The target was the cytochrome b5 heme-binding domain of the uncharacterized heme-binding protein C330.03c from Schizosaccharomyces pombe.

Target sequence: PISVTAEELAKHCSPDDCWMAIRGKVYNVTAYLPYHPVGPKKILKHSGVDATKPYLKHHDWVNEEELLKTSFVGYLV

Starting antibody Fv, with heavy (HC) and light (LC) chains each numbered sequentially: VH: QVQLVQSGAEVKKPGASVKVSCKASGYTFTDYAIHWVRQAPGQGLEWMGYIAPLNGKTKYNEKFKGKATMTSDTSASTAYMELSSLRSDDTAVYYCARSEFGDDGFFYWGQGTTVTVSS VL: DIVMTQSPSTLSASVGDRVTITCKASQSIDDDLAWYQQKPGKAPKLLISDVSDLVSGVPSRFSGSGSGTEFTLTISSLQPDDFATYFCQQYDSLPFTFGQGTKLEIK

Structure prediction before any mutation:
Amino acid sequence: PISVTAEELAKHCSPDDCWMAIRGKVYNVTAYLPYHPVGPKKILKHSGVDATKPYLKHHDWVNEEELLKTSFVGYLV
Amino acid sequence: QVQLVQSGAEVKKPGASVKVSCKASGYTFTDYAIHWVRQAPGQGLEWMGYIAPLNGKTKYNEKFKGKATMTSDTSASTAYMELSSLRSDDTAVYYCARSEFGDDGFFYWGQGTTVTVSS
Amino acid sequence: DIVMTQSPSTLSASVGDRVTITCKASQSIDDDLAWYQQKPGKAPKLLISDVSDLVSGVPSRFSGSGSGTEFTLTISSLQPDDFATYFCQQYDSLPFTFGQGTKLEIK
């Protein structure tokens, strides 16, 4: 697995290059954005950053590791 | 295609219990919570709570603690909500609903289950 | 609990009109606001999430705006299919709460 710094993660915050970190894991969710049925804004709002806190605010009930397993990039360091 | 299909209408007497089911299909059942929302006749919508099937975690709107019990059966991809000690003001349509990853708006809804409590 | 207050409660309008519906939150809810349309006997239908993010398949005549505590839903040119009841909902904090609804009726 690759180690991803906060600086490297921050480079990936656009609709065509979108990463986010949840619970210490970095995911590339770029390919998902066009297929998100309720629009890309919330995902983009938390792109390029550690999104653990805003994610867990209302999503501690979502199994993101399984949902996003094919999008895994590396560990946030 | 995600679907939430609920059990049929129920007519109950005061004091009885009712258990409404919500069968999910088109996705991995344990990946998302199932929320319950009620709508009394001619009224607005009230969020009742959710259950997360992965670990059985529940959160209840305080208004419905003691009235509603939410459970799930992972092998059947089905969430349940039981209402106890029914009263006439429990008469309502009860919906199950699910959000989508990255957003908490309810994109998916069951068709609703009408529960009528009358003597 | 965060109280969501809609205005007006009932709105009469004609096909082709521009209408706005307002939703006020009793405290800041950031951008955690959705709008729903509901027709009699049907489940609510999500129209807009995160204040302004139009859900796939919803006509572009629907738009949302606002921030913090005050939000609006706008329908730029009413169509016959738009006569329904509209609800706002906050999801900033539990319990999630809905506005009391706005019934949009044909004039």
């Amino acid at each position: 697995p690759i180690s991803v710094t906060a600086e490297e993660l921050a480079k990936h915050c656009s609709p065509d290059d979108c990463w986010m970190a949840i619970r210490g894991k970095v995911y590339n969710v770029t390919a998902y954005l066009p297929y998100h049925p309720v629009g890309p804004k919330k995902i983009l709002k938390h792109s390029g950053v550690d999104a653990t806190k805003p994610y867990l605010k209302h999503h501690d009930w979502v199994n993101e590791e399984e949902l996003l397993k094919t999008s895994f990039v590396g560990y946030l360091v | 295609q995600v679907q939430l299909v609920q059990s049929g209408a129920e007519v109950k007497k005061p004091g009885a219990s009712v258990k409404v089911s919500c069968k999910a299909s088109g996705y991995t059942f344990t990946d998302y919570a199932i929320h319950w929302v009620r709508q009394a006749p001619g009224q607005g919508l009230e969020w009742m709570g959710y259950i997360a099937p992965l670990n059985g975690k529940t959160k209840y709107n305080e208004k419905f603690k003691g009235k509603a019990t939410m459970t799930s059966d992972t092998s059947a991809s089905t969430a349940y909500m039981e209402l106890s000690s029914l009263r006439s003001d429990d008469t309502a349509v009860y919906y199950c609903a699910r959000s989508e990853f990255g957003d908490d708006g309810f994109f998916y809804w069951g068709q609703g289950t009408t529960v009528t409590v009358s003597s | 609990d965060i109280v969501m207050t809609q205005s007006p409660s009932t709105l009469s309008a004609s096909v082709g009109d521009r209408v706005t519906i307002t939703c006020k939150a009793s405290q800041s809810i950031d951008d955690d606001l959705a709008w729903y349309q509901q027709k009699p006997g049907k489940a609510p239908k999500l129209l807009i999430s995160d204040v302004s993010d139009l859900v796939s398949g919803v006509p572009s005549r629907f738009s949302g705006s606002g921030s913090g505590t005050e939000f609006t839903l706008t329908i730029s040119s009413l169509q016959p299919d738009d006569f329904a009841t509209y609800f706002c909902q906050q999801y900033d904090s539990l319990p999630f709460t809905f506005g009391q609804g706005t019934k949009l009726e044909i004039k």

All structures and binding effects described here came from computation rather than measurement.

In trial 1, LC Ser49Tyr and LC Ser56Phe were predicted to impair binding severely and were discarded. The serines had hydrogen-bonded to the target backbone at Val38 and Pro37, respectively. Aromatic rings may have crowded this loop, but the mutant could not be placed reliably on the target.

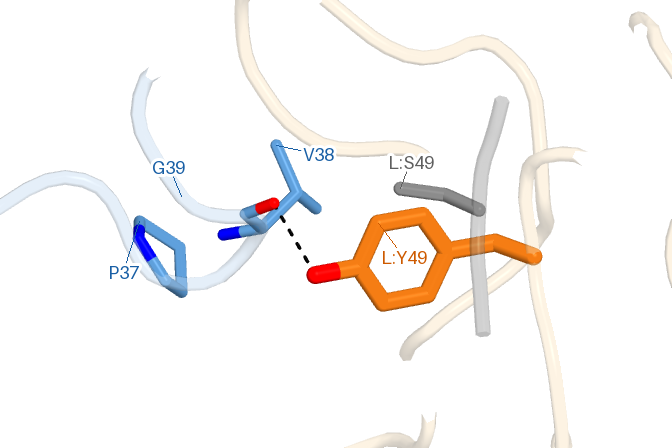
LC Ser49Tyr, with the old side chain in gray, the new one in orange, and target Pro37, Val38 and Gly39 in blue. The close-ups each come from a single predicted structure, whose polar contacts are dashed; some don't hold up in repeat predictions, and the text doesn't count them.

Trial 2 combined HC Glu100Arg, HC Asp103Pro, LC Ser56Phe and LC Asp92Lys and was predicted to be highly damaging. The original residues had contacted target Tyr32, Pro37 and Val38, and LC Asp92 had formed a salt bridge with target Lys57. Without a trustworthy model of the complex, the cause remained unclear. The starting design was retained.

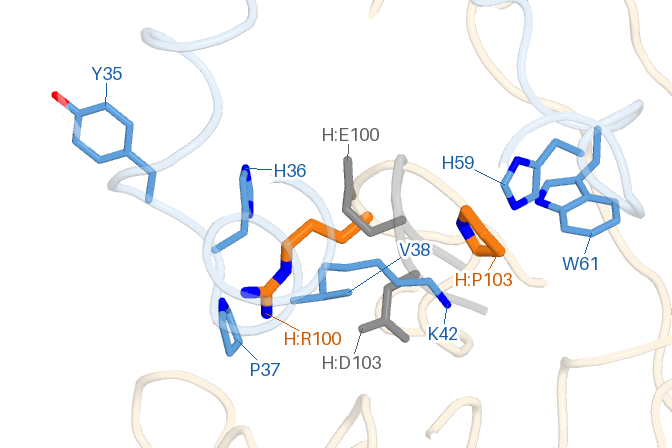
HC Asp103Pro and HC Glu100Arg near target His36, Pro37, Val38 and Trp61.

HC Ala33Gly and HC Gly102Met, in trial 3, were predicted to improve binding. HC Gly102 had only grazed the target, whereas methionine nestled against target Met20, Ile43, His46 and Tyr55, apparently filling a largely hydrophobic pocket. HC Gly33 traded packing against target Trp61 for a hydrogen bond between their backbones. Either change could have contributed, and both were carried forward.

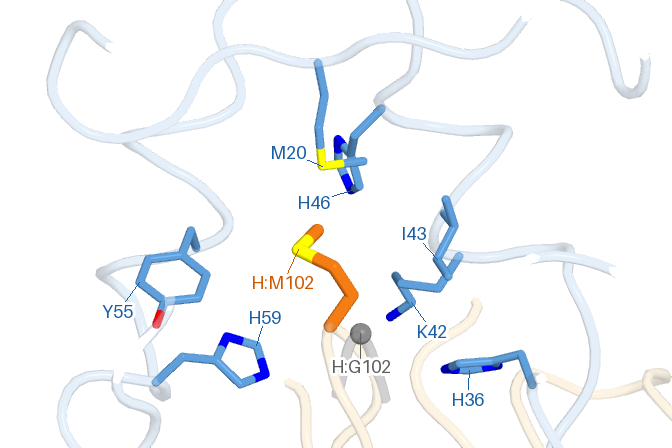
HC Gly102Met among target Met20, Ile43, His46 and Tyr55.

Trial 4 introduced HC Ile51Val, HC Glu100Ile, HC Tyr108Phe and LC Asp50Arg, which were predicted to diminish binding and were dropped. LC Arg50 replaced a salt bridge to target Lys42 with a like charge beside it, one plausible cause. HC Ile100 still touched target Pro37, while the other two new residues made no stable contact.

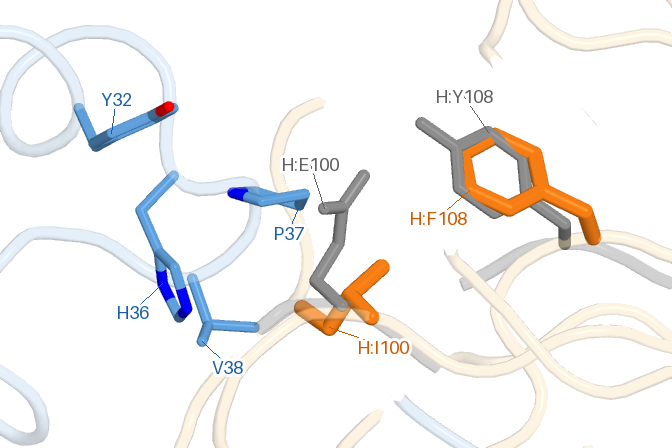
HC Glu100Ile and HC Tyr108Phe near target His36, Pro37 and Val38.

In trial 5, HC Ser99Arg, HC Phe101Leu, LC Ser49Ile and LC Ser93Asn were predicted to be damaging. HC Leu101 kept the phenylalanine's contacts with target Tyr55 and Leu68 but no longer reached Met20, Ile22, Ile43 or Leu67, suggesting an underfilled pocket. HC Arg99 gained a hydrogen bond to the backbone of target His58, but the set was rejected.

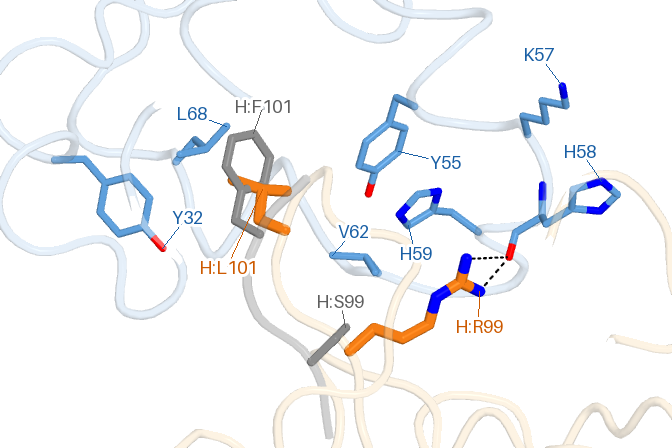
HC Phe101Leu and HC Ser99Arg with target Tyr55, His58 and Leu68.

HC Lys59Arg, in trial 6, was predicted to leave binding essentially unchanged and was not adopted. Neither side chain engaged the target steadily. The backbone hydrogen bond between HC Gly33 and target Trp61 disappeared at no evident cost.

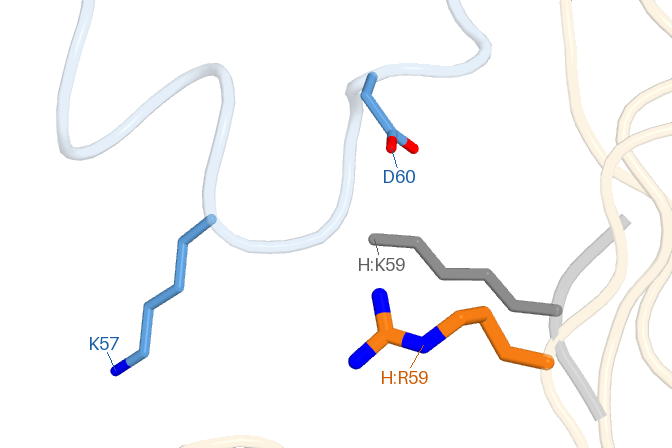
HC Lys59Arg with target Lys57 and Asp60.

Trial 7 paired HC Asp31Tyr with HC Phe107Leu and was predicted to impair binding. The tyrosine kept a backbone hydrogen bond to target Asn63 and added packing against Glu66 and Leu67. The leucine still met target Pro37 and Val38, but LC Val55 lost touch with Val38, and HC Asp103 lost its hydrogen bond to target His36. A looser fit along this loop may have outweighed the gain. Neither mutation was kept.

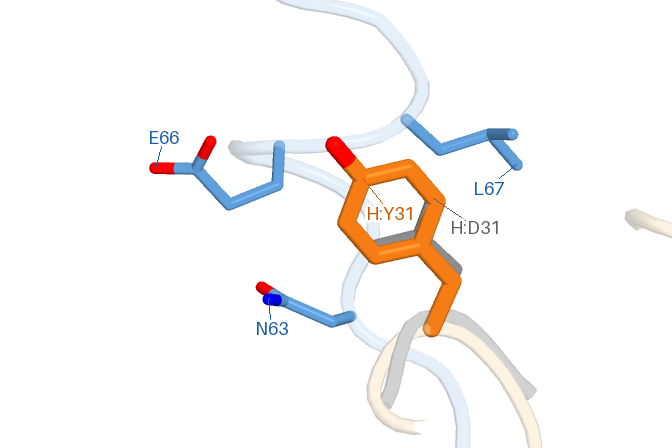
HC Asp31Tyr beside target Asn63, Glu66 and Leu67.

In trial 8, HC Met102Tyr alone was predicted to diminish binding, so methionine stayed. Tyrosine reached all of methionine's partners and added a hydrogen bond to target His46, so its contacts did not explain the result. The pocket may have suited a flexible chain better than a rigid, partly polar ring.

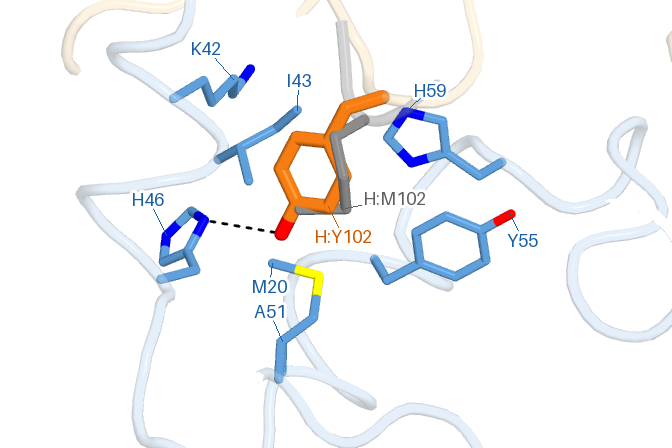
HC Met102Tyr among target Met20, Lys42, Ile43, His46 and Tyr55.

Trial 9, HC Ser99Phe, was predicted to be damaging and was set aside. The ring rested on target Trp61, which serine had hardly reached. However, HC Phe101 lost its packing against target Met20 and Ile43 and its backbone hydrogen bond to His36. The added bulk probably shifted CDR-H3 and partly unseated that phenylalanine.

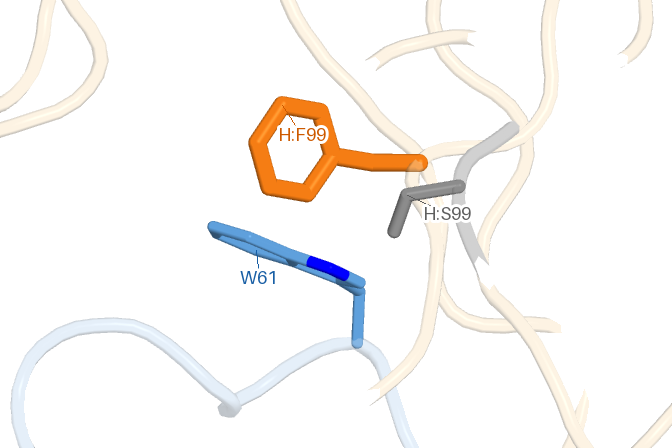
HC Ser99Phe beside target Trp61.

Together, HC Asp31Leu, LC Asp31Asn, LC Ser56Gly and LC Tyr91Arg were predicted to boost binding in trial 10. HC Leu31 preserved the backbone hydrogen bond to target Asn63 and lay against the helix at Glu66 and Leu67, a plausible hydrophobic gain. LC Arg91 kept a backbone hydrogen bond to target His58, and HC Asp104 newly hydrogen-bonded to target His36. Meanwhile, LC Asn31 and LC Gly56 lost contact with target Lys41 and Pro37, respectively. No single mutation could be credited, and all four entered the best design so far.

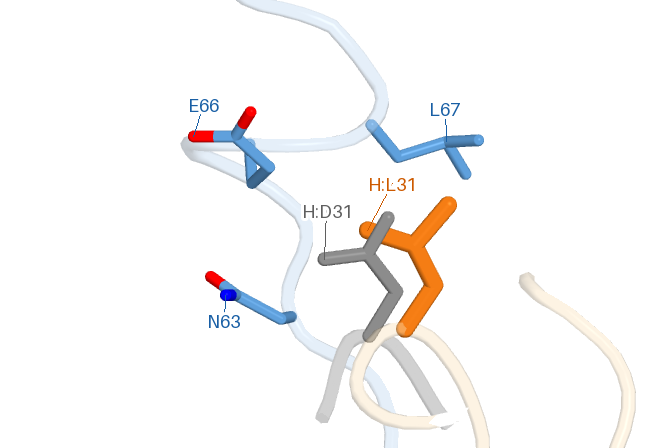
HC Asp31Leu beside target Asn63, Glu66 and Leu67.

Trial 11 joined HC Leu31Tyr to the reversion LC Arg91Tyr and was predicted to impair binding. HC Tyr31 still lay against target Glu66 and Leu67 but lacked the backbone hydrogen bond to Asn63, and LC Tyr91 lacked the one to target His58. Either loss may have mattered, and the pair was rejected.

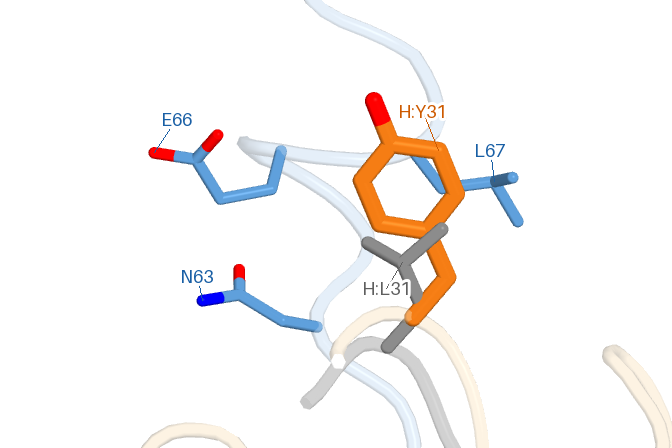
HC Leu31Tyr with target Asn63, Glu66 and Leu67.

In trial 12, LC Asp50Asn was predicted to diminish binding. The similarly sized amide still touched target Lys42 but could not form the salt bridges to Lys42 and Lys45. LC Asp53 also lost its bridge to target Lys45. The negative charge therefore appeared important, and aspartate was retained.

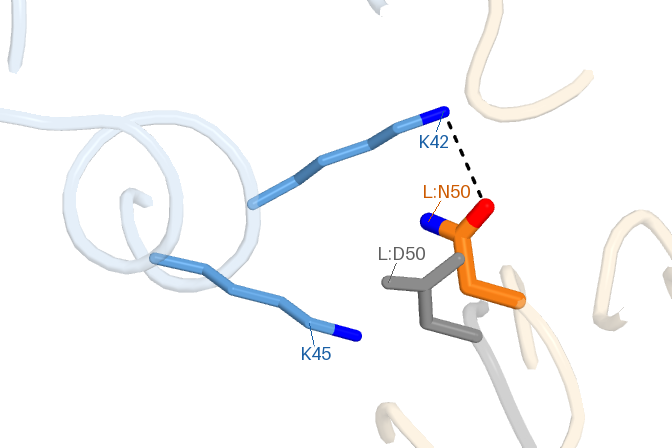
LC Asp50Asn beside target Lys42 and Lys45.

HC Gly33Tyr and HC Tyr50Asn, in trial 13, were predicted to be tolerated without benefit and were not adopted. HC Tyr33 kept the backbone hydrogen bond to target Trp61, and both new side chains leaned on that tryptophan. Gaining a ring at one position may have offset losing one at the other.

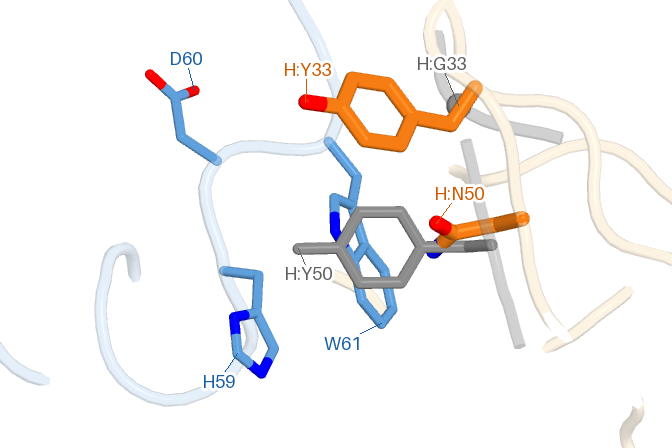
HC Tyr50Asn and HC Gly33Tyr near target His59, Asp60 and Trp61.

Trial 14 comprised HC Leu31His, HC Gly33Asn, HC Asp104Tyr and LC Val55Trp and was predicted to impair binding greatly. HC His31 and HC Asn33 lost the backbone pairing with target Asn63 and Trp61, although the asparagine bonded to the backbone of Asp60. HC Tyr104 hydrogen-bonded to target His46 instead of His36, and LC Trp55 covered target Pro37 and Val38. The disrupted hydrogen bonds were a possible cause, and all four mutations were discarded.

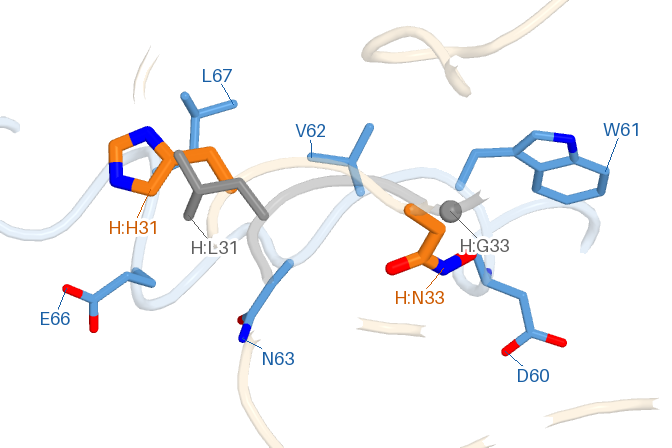
HC Leu31His and HC Gly33Asn with target Asp60, Trp61, Asn63, Glu66 and Leu67.

In trial 15, HC Asp103Asn was predicted to be advantageous and was carried forward. The residue's packing moved from target His58 and Trp61 to His59. Elsewhere, HC Phe107 reached target Val38 and LC Asp30 formed a salt bridge with target Lys57, while some packing around Trp61 and Asn63 was lost. These mixed changes gave no clear explanation, although a neutral amide may have been easier to bury than a carboxylate.

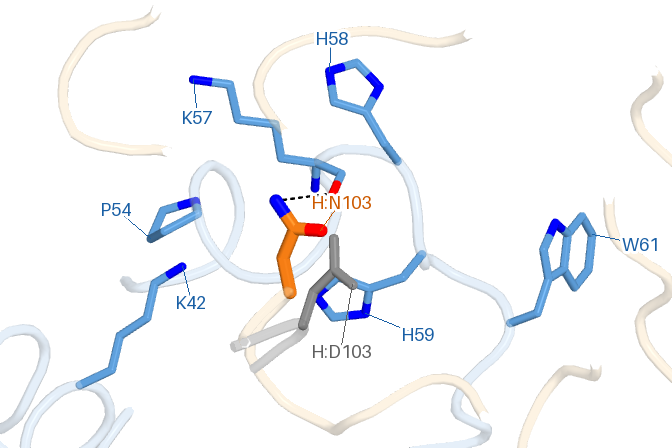
HC Asp103Asn near target Lys57, His58, His59 and Trp61.

LC Asp50Trp and LC Asp92Leu, in trial 16, were predicted to diminish binding sharply and were rejected. They removed the salt bridges from these positions to target Lys42, Lys45 and Lys57, and LC Asp32 and LC Asp53 also lost bridges. Hydrophobic side chains seemed poor partners for this positively charged surface.

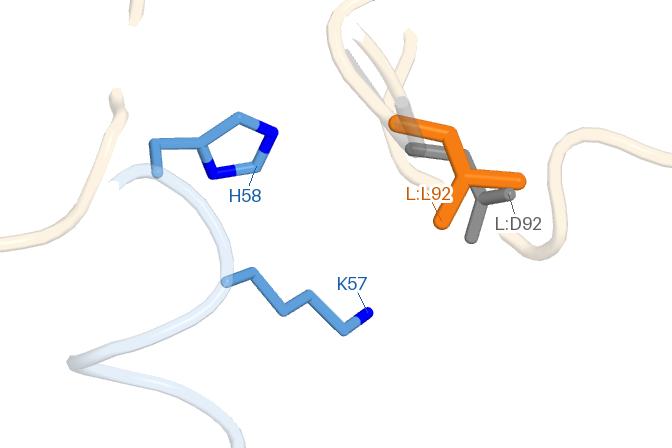
LC Asp92Leu beside target Lys57 and His58.

The best design overall came from trial 15 and was predicted to bind far better than the starting Fv. It carried HC Asp31Leu, Ala33Gly, Gly102Met and Asp103Asn, together with LC Asp31Asn, Ser56Gly and Tyr91Arg, and its interface was modelled with confidence.

Final sequence: VH: QVQLVQSGAEVKKPGASVKVSCKASGYTFTLYGIHWVRQAPGQGLEWMGYIAPLNGKTKYNEKFKGKATMTSDTSASTAYMELSSLRSDDTAVYYCARSEFMNDGFFYWGQGTTVTVSS VL: DIVMTQSPSTLSASVGDRVTITCKASQSIDNDLAWYQQKPGKAPKLLISDVSDLVGGVPSRFSGSGSGTEFTLTISSLQPDDFATYFCQQRDSLPFTFGQGTKLEIK

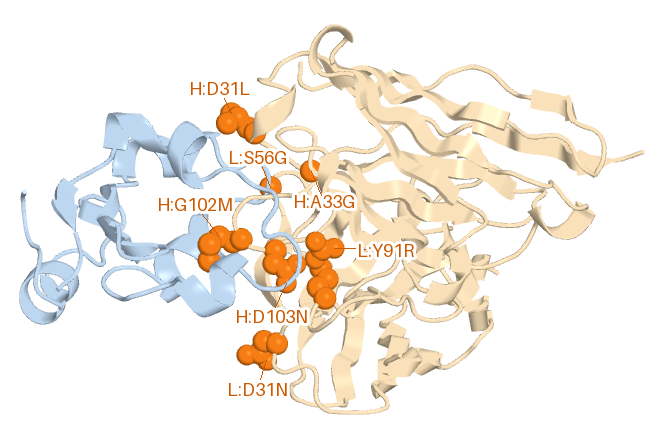
The final complex, with the target in pale blue, the binder in pale orange, and side chains that differ from the start as orange spheres.

Overall, the predictions favored a binder that filled the target's hydrophobic pocket around Met20, Ile43 and Tyr55 with an aromatic HC Phe101 and a flexible HC Met102. Beside these, they favored a neutral HC Asn103 and a small residue at HC 99, with HC Asp104 and HC Phe107 holding the target loop from His36 to Val38. In CDR-H1, the preferred arrangement combined backbone hydrogen bonds to target Trp61 and Asn63 with HC Leu31 against target Leu67. Aspartates at LC 30, 32, 50, 53 and 92 complemented target Lys42, Lys45 and Lys57, with the clearest evidence at LC 50.

Single mutations argued against neutralizing LC Asp50 or placing an aromatic ring at HC 99 or HC 102. Shrinking HC Phe101, removing the acid at LC 92 and putting bulky residues at LC 49 and LC 56 also appeared unfavorable, although these were tested only in combinations.